Researcher: How does a small helical binder grip a site where greasy side chains sit beside an amide, a hydroxyl and an acid? The site lies on the strands and loops of elongation factor 1-beta from Nitrososphaerota.

The target is MNILVARMKILPNGPGIKASTFEPLIIDILPDGAKIRQITEEPIAFGLFTVFADVEFEDKPGALDVVEEYVNKLEQVSELETIAVSNTSTGVGE

The starting minibinder is QLSEEEFDAQARELLERLEKEGSAEIAREVLRLLEENTEEEEDDDDEEESRRRFGIKIAKKFADKMLKKLEKNQ

A model of the two together, with the target as the first chain:
Amino acid sequence: MNILVARMKILPNGPGIKASTFEPLIIDILPDGAKIRQITEEPIAFGLFTVFADVEFEDKPGALDVVEEYVNKLEQVSELETIAVSNTSTGVGE
Amino acid sequence: QLSEEEFDAQARELLERLEKEGSAEIAREVLRLLEENTEEEEDDDDEEESRRRFGIKIAKKFADKMLKKLEKNQ
């Protein structure tokens, strides 16, 4: 079984929107077989945050594109960029 | 002329008020403030300044989107 984890950089659509805001929203829209591994935030300026979501999904053609599409549909998302993709086995003793 | 600290504080306050009150007047004030500061001299070798410019870009997107929403609702 091949599972990928994508780290997605999410730019919120306003101040005060942060990791705790996005976590339930993303859980509601993820396709079957995908889930959040981790979600964090980093302040930018003026009360705005960048949110980083680590989402796991099956290694299938187009799977990442589907996840990105679903997250991008959230009205709280201004921009979305996947900054890293890794295998679930890459963090274990390699 | 506003100092960097005064600008940051004012921008933060206006964005918080815009989010809380949802007023077109406040949205226009945010855009005016941010537009006045986008033509400042560049400081290309400063990571902090790049983050501030990025923040200004995002704040402008938020204010513009809010303004369009409010104008449709009158």

Modeller: It has to cover nonpolar surface without stranding polar groups. Initially, binder helix 1 lies against target F46 and P15, while helix 3 meets target I44, F46, L48, the N13 to P15 loop and E79. All structures and binding effects here are computed predictions, not experimental findings. Each step is compared with the template, the best design so far.

Researcher: What does L15V+A59D+K65T do?

Modeller: It is predicted to weaken binding, and no reliable pose emerges. Binder L15 rests on target P15 and F46, which shorter valine may struggle to reach. A59D puts an acid near oily target L48, and K65T shortens a side chain grazing target N13. Any could contribute.

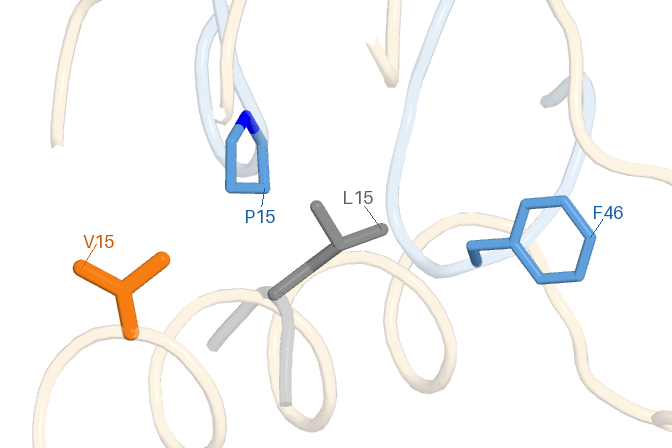
L15V near target P15 and F46, overlaid on the template's pose, with the old side chain gray, the new orange and target residues blue. Each close-up shows one of several predicted models, with close polar atoms joined by dashes; only those that persist from model to model count as bonds in the text.

Researcher: And E19L+G55L+F62D?

Modeller: Predicted binding weakens, and the placement is uncertain. In the template, E19 touches target P15, G55 skims target I44, A45, F46 and L48, and F62 covers the N13 loop. Leucine may crowd the glycine's space, while aspartate replaces a broad ring with a small charge.

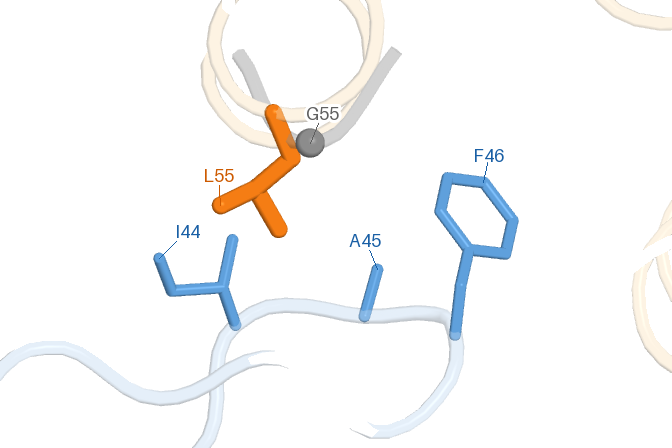
G55L near target I44, A45 and F46, overlaid on the template's pose.

Researcher: What about R12L+R52Q+F54M+I58A?

Modeller: Binding is predicted to stay about level. Binder L12 keeps arginine's contact with target F46, and Q52 settles against that ring as D8 leaves it. M54 only brushes target I44, where phenylalanine packed, and position 58 shifts from target L48 to L11. Gains and losses may cancel, and the starting design remains the template.

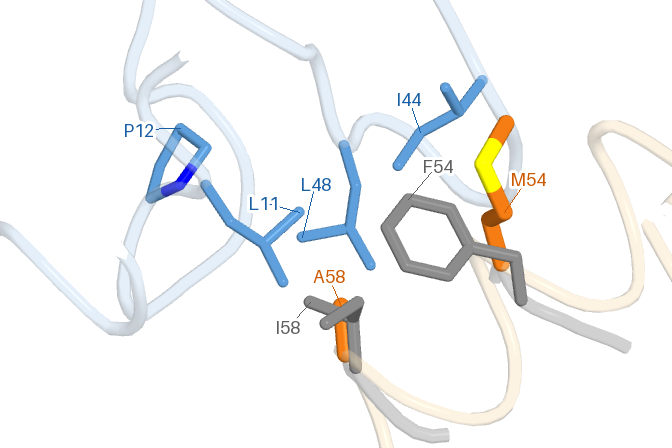
I58A and F54M with target L11, P12, I44 and L48.

Researcher: How does F54L+K65R fare, both in helix 3?

Modeller: This pair is predicted to strengthen binding greatly, and becomes the template. Where F54 met target I44, leucine reaches target L11 too, suggesting that its branched shape fits these strand residues better. R65 donates a hydrogen bond to target N13, which lysine only grazed. Their separate contributions are unknown.

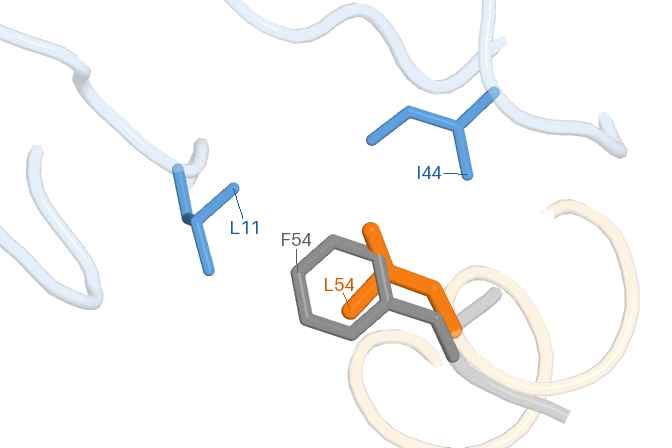
F54L with target L11 and I44.

Researcher: What follows from R52K+L54A+I58E+F62Y?

Modeller: Much weaker binding is predicted. A54 gives up target L11 and I44, and K52 loses a faint touch on target A45 and F46. E58 keeps target L11 and hydrogen-bonds to S78, but leaves L48 and brings its negative charge near E79. Y62 preserves the loop contacts, so lost packing and repulsion are likelier causes.

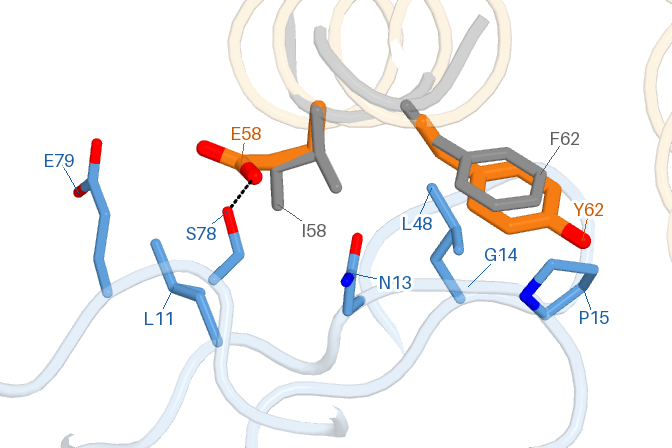
F62Y and I58E with target L11, N13, G14, P15, L48, S78 and E79.

Researcher: And Q1S+R12K+D46S+R52A?

Modeller: Predicted binding hardly moves, so the template stays. Binder loop positions 1 and 46 have no lasting target contact before or after. K12 lies on target F46 as arginine did and adds G47, while position 52 remains marginal.

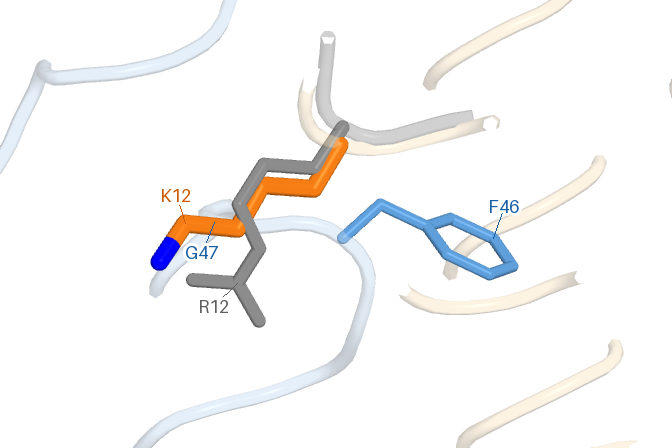
R12K with target F46 and G47.

Researcher: What happens with F62L+R65F?

Modeller: The pair is predicted to weaken binding sharply, leaving no dependable pose. Both template residues engage the target's N13 loop. Leucine lacks the flat face that F62 lays on it, and phenylalanine cannot supply the hydrogen bond from R65, so either loss may matter.

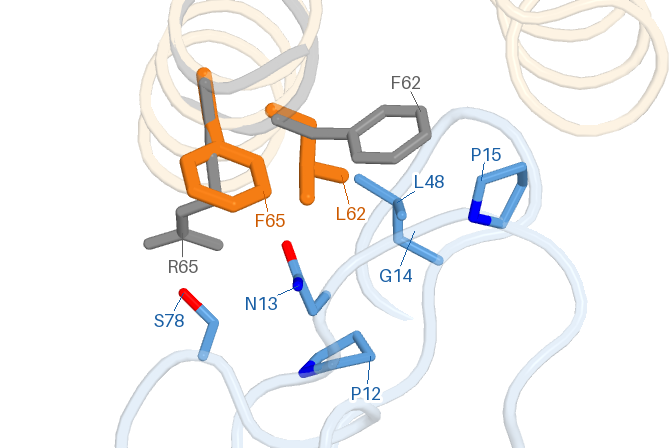
F62L and R65F near target N13, G14 and P15, overlaid on the template's pose.

Researcher: How about R51G+G55Y+R65H?

Modeller: Predicted binding drops steeply, without a trustworthy pose. R51G removes a side chain resting on target I44 and may loosen the helix. Tyrosine adds a large ring where glycine sits near target I44 to L48, and histidine may be too short to reach target N13.

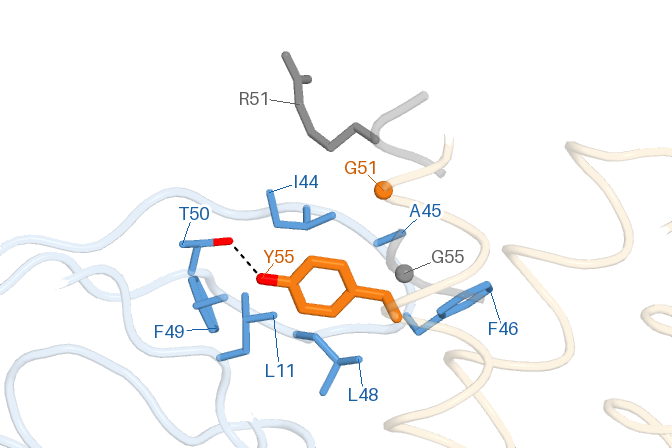
G55Y and R51G with target I44, A45, F46 and L48.

Researcher: What does A11I+N37F+I58M+F62W bring?

Modeller: It is predicted to strengthen binding, and all four changes carry forward. W62 keeps the loop packing and adds a hydrogen bond to target N13's backbone, which the indole NH permits and phenylalanine cannot make. Binder I11 offers target F46 more hydrocarbon than alanine, M58 retains target L11 and L48, and loop position 37 stays clear of the target. Elsewhere, binder L15 gains target L48 and K61 packs against E79, while F7 leaves F46. Tryptophan is a plausible contributor, but is not isolated.

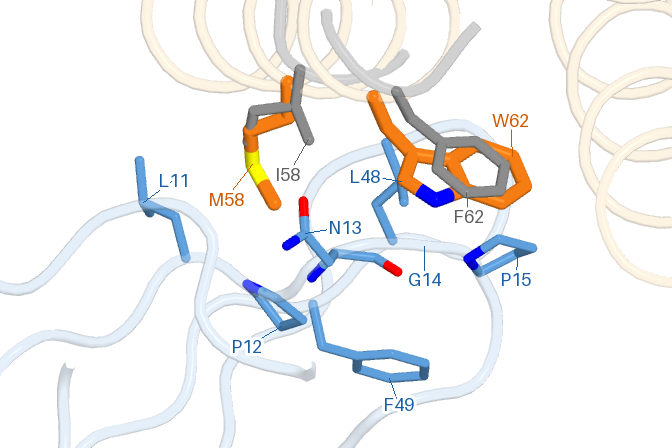
I58M and F62W with target L11, N13, G14, P15 and L48.

Researcher: And K57R+K68A?

Modeller: Predicted binding is essentially unchanged, and neither change is kept. R57 forms a salt bridge with target E79, which lysine only brushed, but binder K61 stops packing against that glutamate, perhaps offsetting it. Position 68 has no stable contact either way.

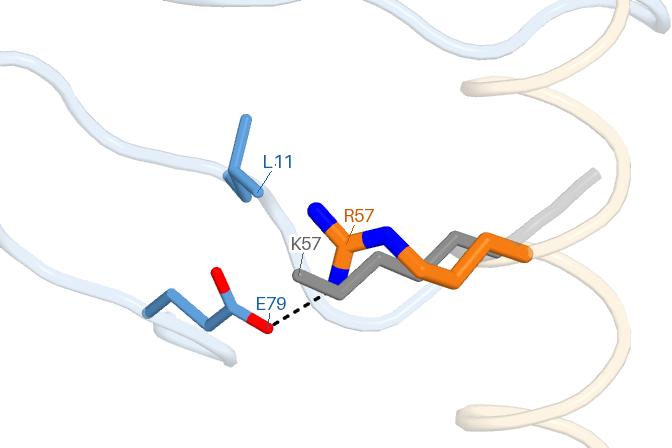
K57R with target L11 and E79.

Researcher: What about S50R+K57R+M58L?

Modeller: This set is predicted to strengthen binding and becomes the template. R57 again bridges to target E79, and K61 trades its packing there for a hydrogen bond to target S78. L58 keeps target L11 but loses L48, and position 50 makes no persistent contact. Since K57R brought no gain alongside K68A, the other changes or the combination probably matter, though the contacts don't settle how.

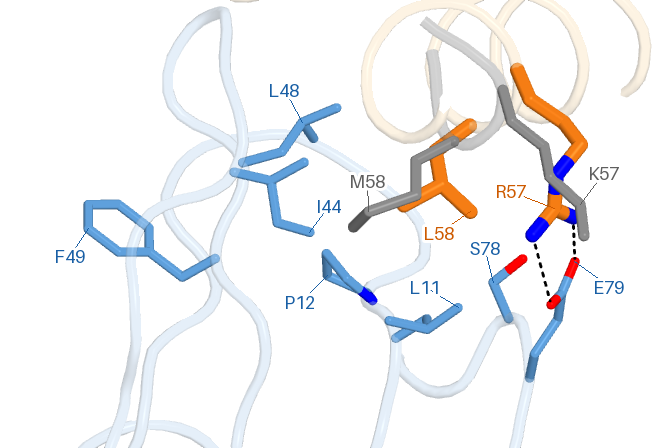
M58L and K57R with target L11, L48, S78 and E79.

Researcher: What is the effect of R12G+E19A, in helix 1?

Modeller: Little changes in predicted binding, and the template stands. Glycine only grazes target F46, where arginine packed, while alanine still touches target P15. Neither long charged side chain appears essential.

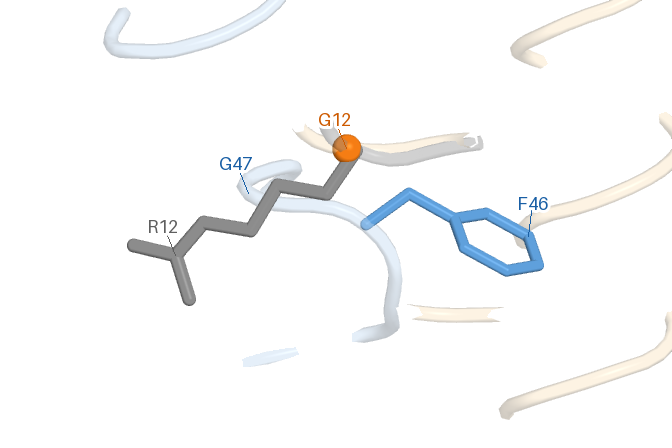
R12G with target F46 and G47.

Researcher: And E25A+R65K?

Modeller: Binding is predicted to be much the same, so R65 stays. Position 25, in helix 2, remains off the interface. Lysine now hydrogen-bonds to target N13 as arginine does, unlike in the starting design. In this setting, either long donor seems to serve.

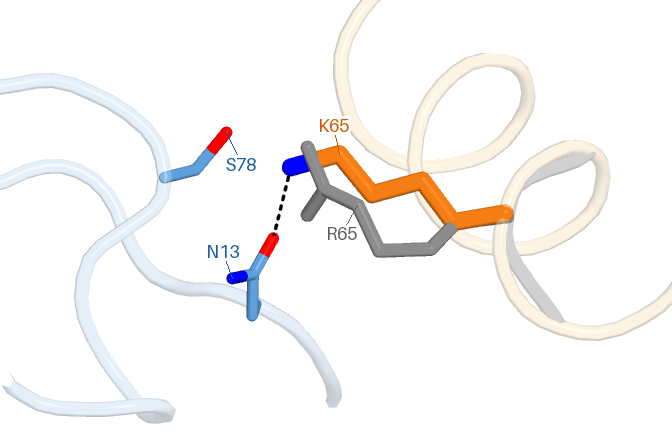
R65K with target N13 and S78.

Researcher: How does R12G+L15M compare?

Modeller: It is predicted to weaken binding. G12 again loses most contact with target F46, while M15 extends from target P15 to F46 and L48. R12G was tolerated alongside E19A, so suspicion falls on methionine or the pairing, but the wider contacts don't explain the decline.

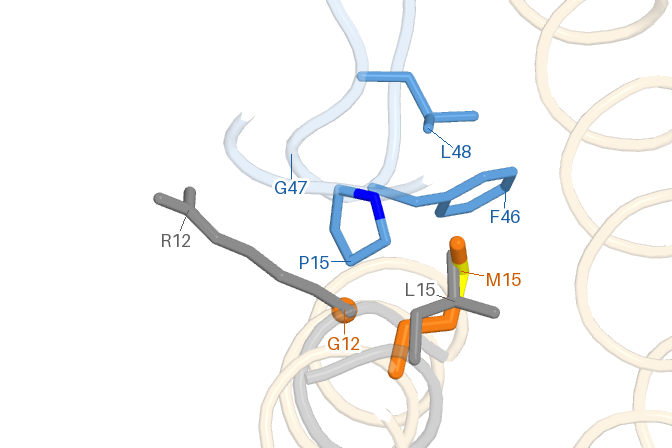
L15M and R12G with target P15, F46, G47 and L48.

Researcher: What comes of E19D+L54Y+R57Y?

Modeller: Predicted binding weakens substantially. D19 still meets target P15. Y54 keeps target I44 and hydrogen-bonds to K9 but leaves L11, and Y57 forfeits the bridge to E79. Binder K61 returns to packing on E79, and R65 takes over its bond to S78. The new hydrogen bonds apparently fail to repay the lost packing and charge pairing.

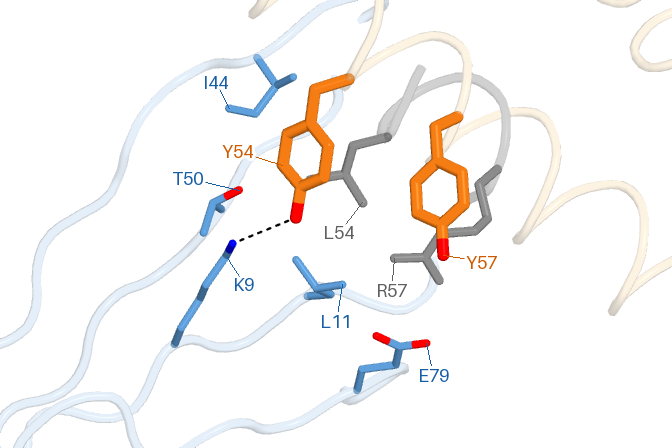
L54Y and R57Y with target K9, L11, I44 and E79.

Researcher: And E19D+G55N+R57K?

Modeller: A large loss of binding is predicted, with no credible pose. D19 shortens the side chain on target P15, and K57 may give up the bridge to E79, though earlier templates managed with lysine. Asparagine puts a polar side chain into glycine's narrow space beside target I44 to L48, making it my main suspect.

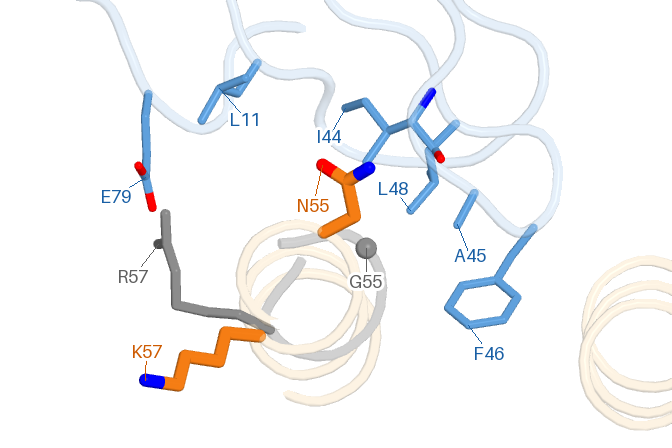
G55N and R57K near target I44, A45, F46, L48 and E79, overlaid on the template's pose.

Researcher: What does R57E+L58I+R65I do?

Modeller: These changes are predicted to weaken binding markedly. E57 loses the salt bridge and carries the same charge as target E79. I65 merely brushes target N13 and has no side-chain donor. I58 adds target L48 to L11, but that packing seems insufficient to compensate.

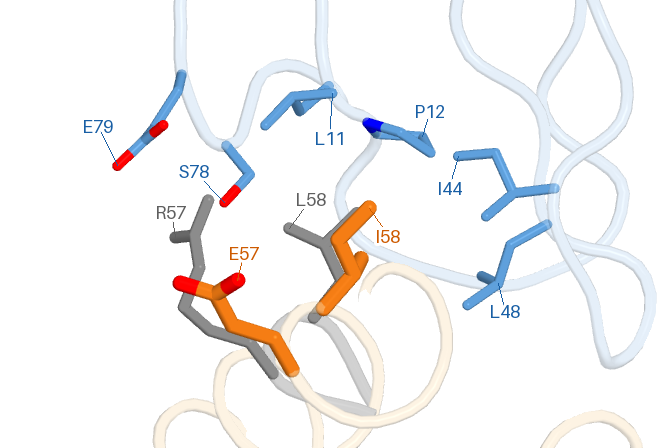
L58I and R57E with target L11, L48, S78 and E79.

Researcher: And I11M+R57D+R65S?

Modeller: Binding comes out far weaker in the prediction. M11 retains target F46, binder F7 regains it, and L58 reaches target L48. However, D57 loses target E79 and short S65 loses N13. The missing polar links are the likelier explanation.

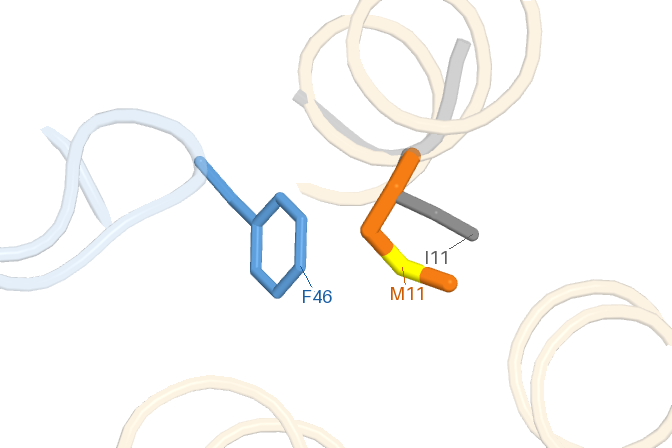
I11M with target F46.

Researcher: Which design is best overall?

Modeller: The template formed by S50R+K57R+M58L. Relative to the start it carries A11I+N37F+S50R+F54L+K57R+I58L+F62W+K65R, and is predicted to bind far more strongly, with a confidently modelled interface.

Its sequence is QLSEEEFDAQIRELLERLEKEGSAEIAREVLRLLEEFTEEEEDDDDEEERRRRLGIRLAKKWADRMLKKLEKNQ

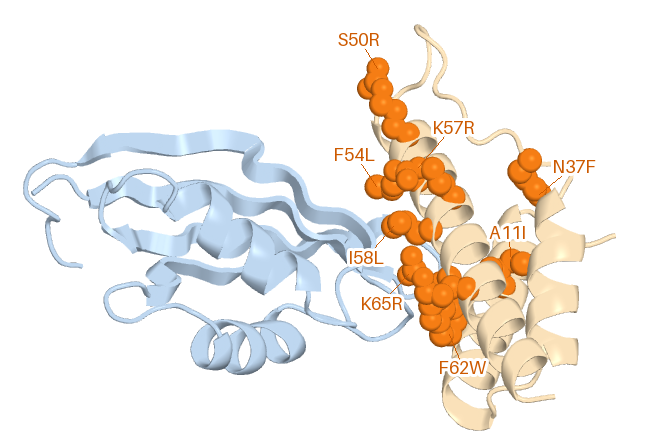
The whole final complex, with the target pale blue, the binder pale orange and side chains that differ from the start as orange spheres.

Researcher: So what does this target want from a binder?

Modeller: The predictions favor a nonpolar centre with long polar side chains alongside. Binder L54 and L58 cover target L11, with L54 and R51 on I44. Binder I11 and I56 lie against target F46, helped by D8 and R12, and L15 rests on target P15. Position 62 suits an aromatic ring over the N13 to P15 loop, with tryptophan also bonding to the backbone. Position 65 suits arginine or lysine reaching target N13, while positive R57 and K61 pair with target E79. Binder positions 12 and 19 appear more forgiving.

The predictions favor keeping glycine at 55, since every variant with a side chain there lacks a reliable pose. They argue against acids at 57 or 58, alanine or tyrosine at 54, nonaromatic residues at 62, and short or nonpolar residues at 65. Each of these preferences is an inference from changes made in combination.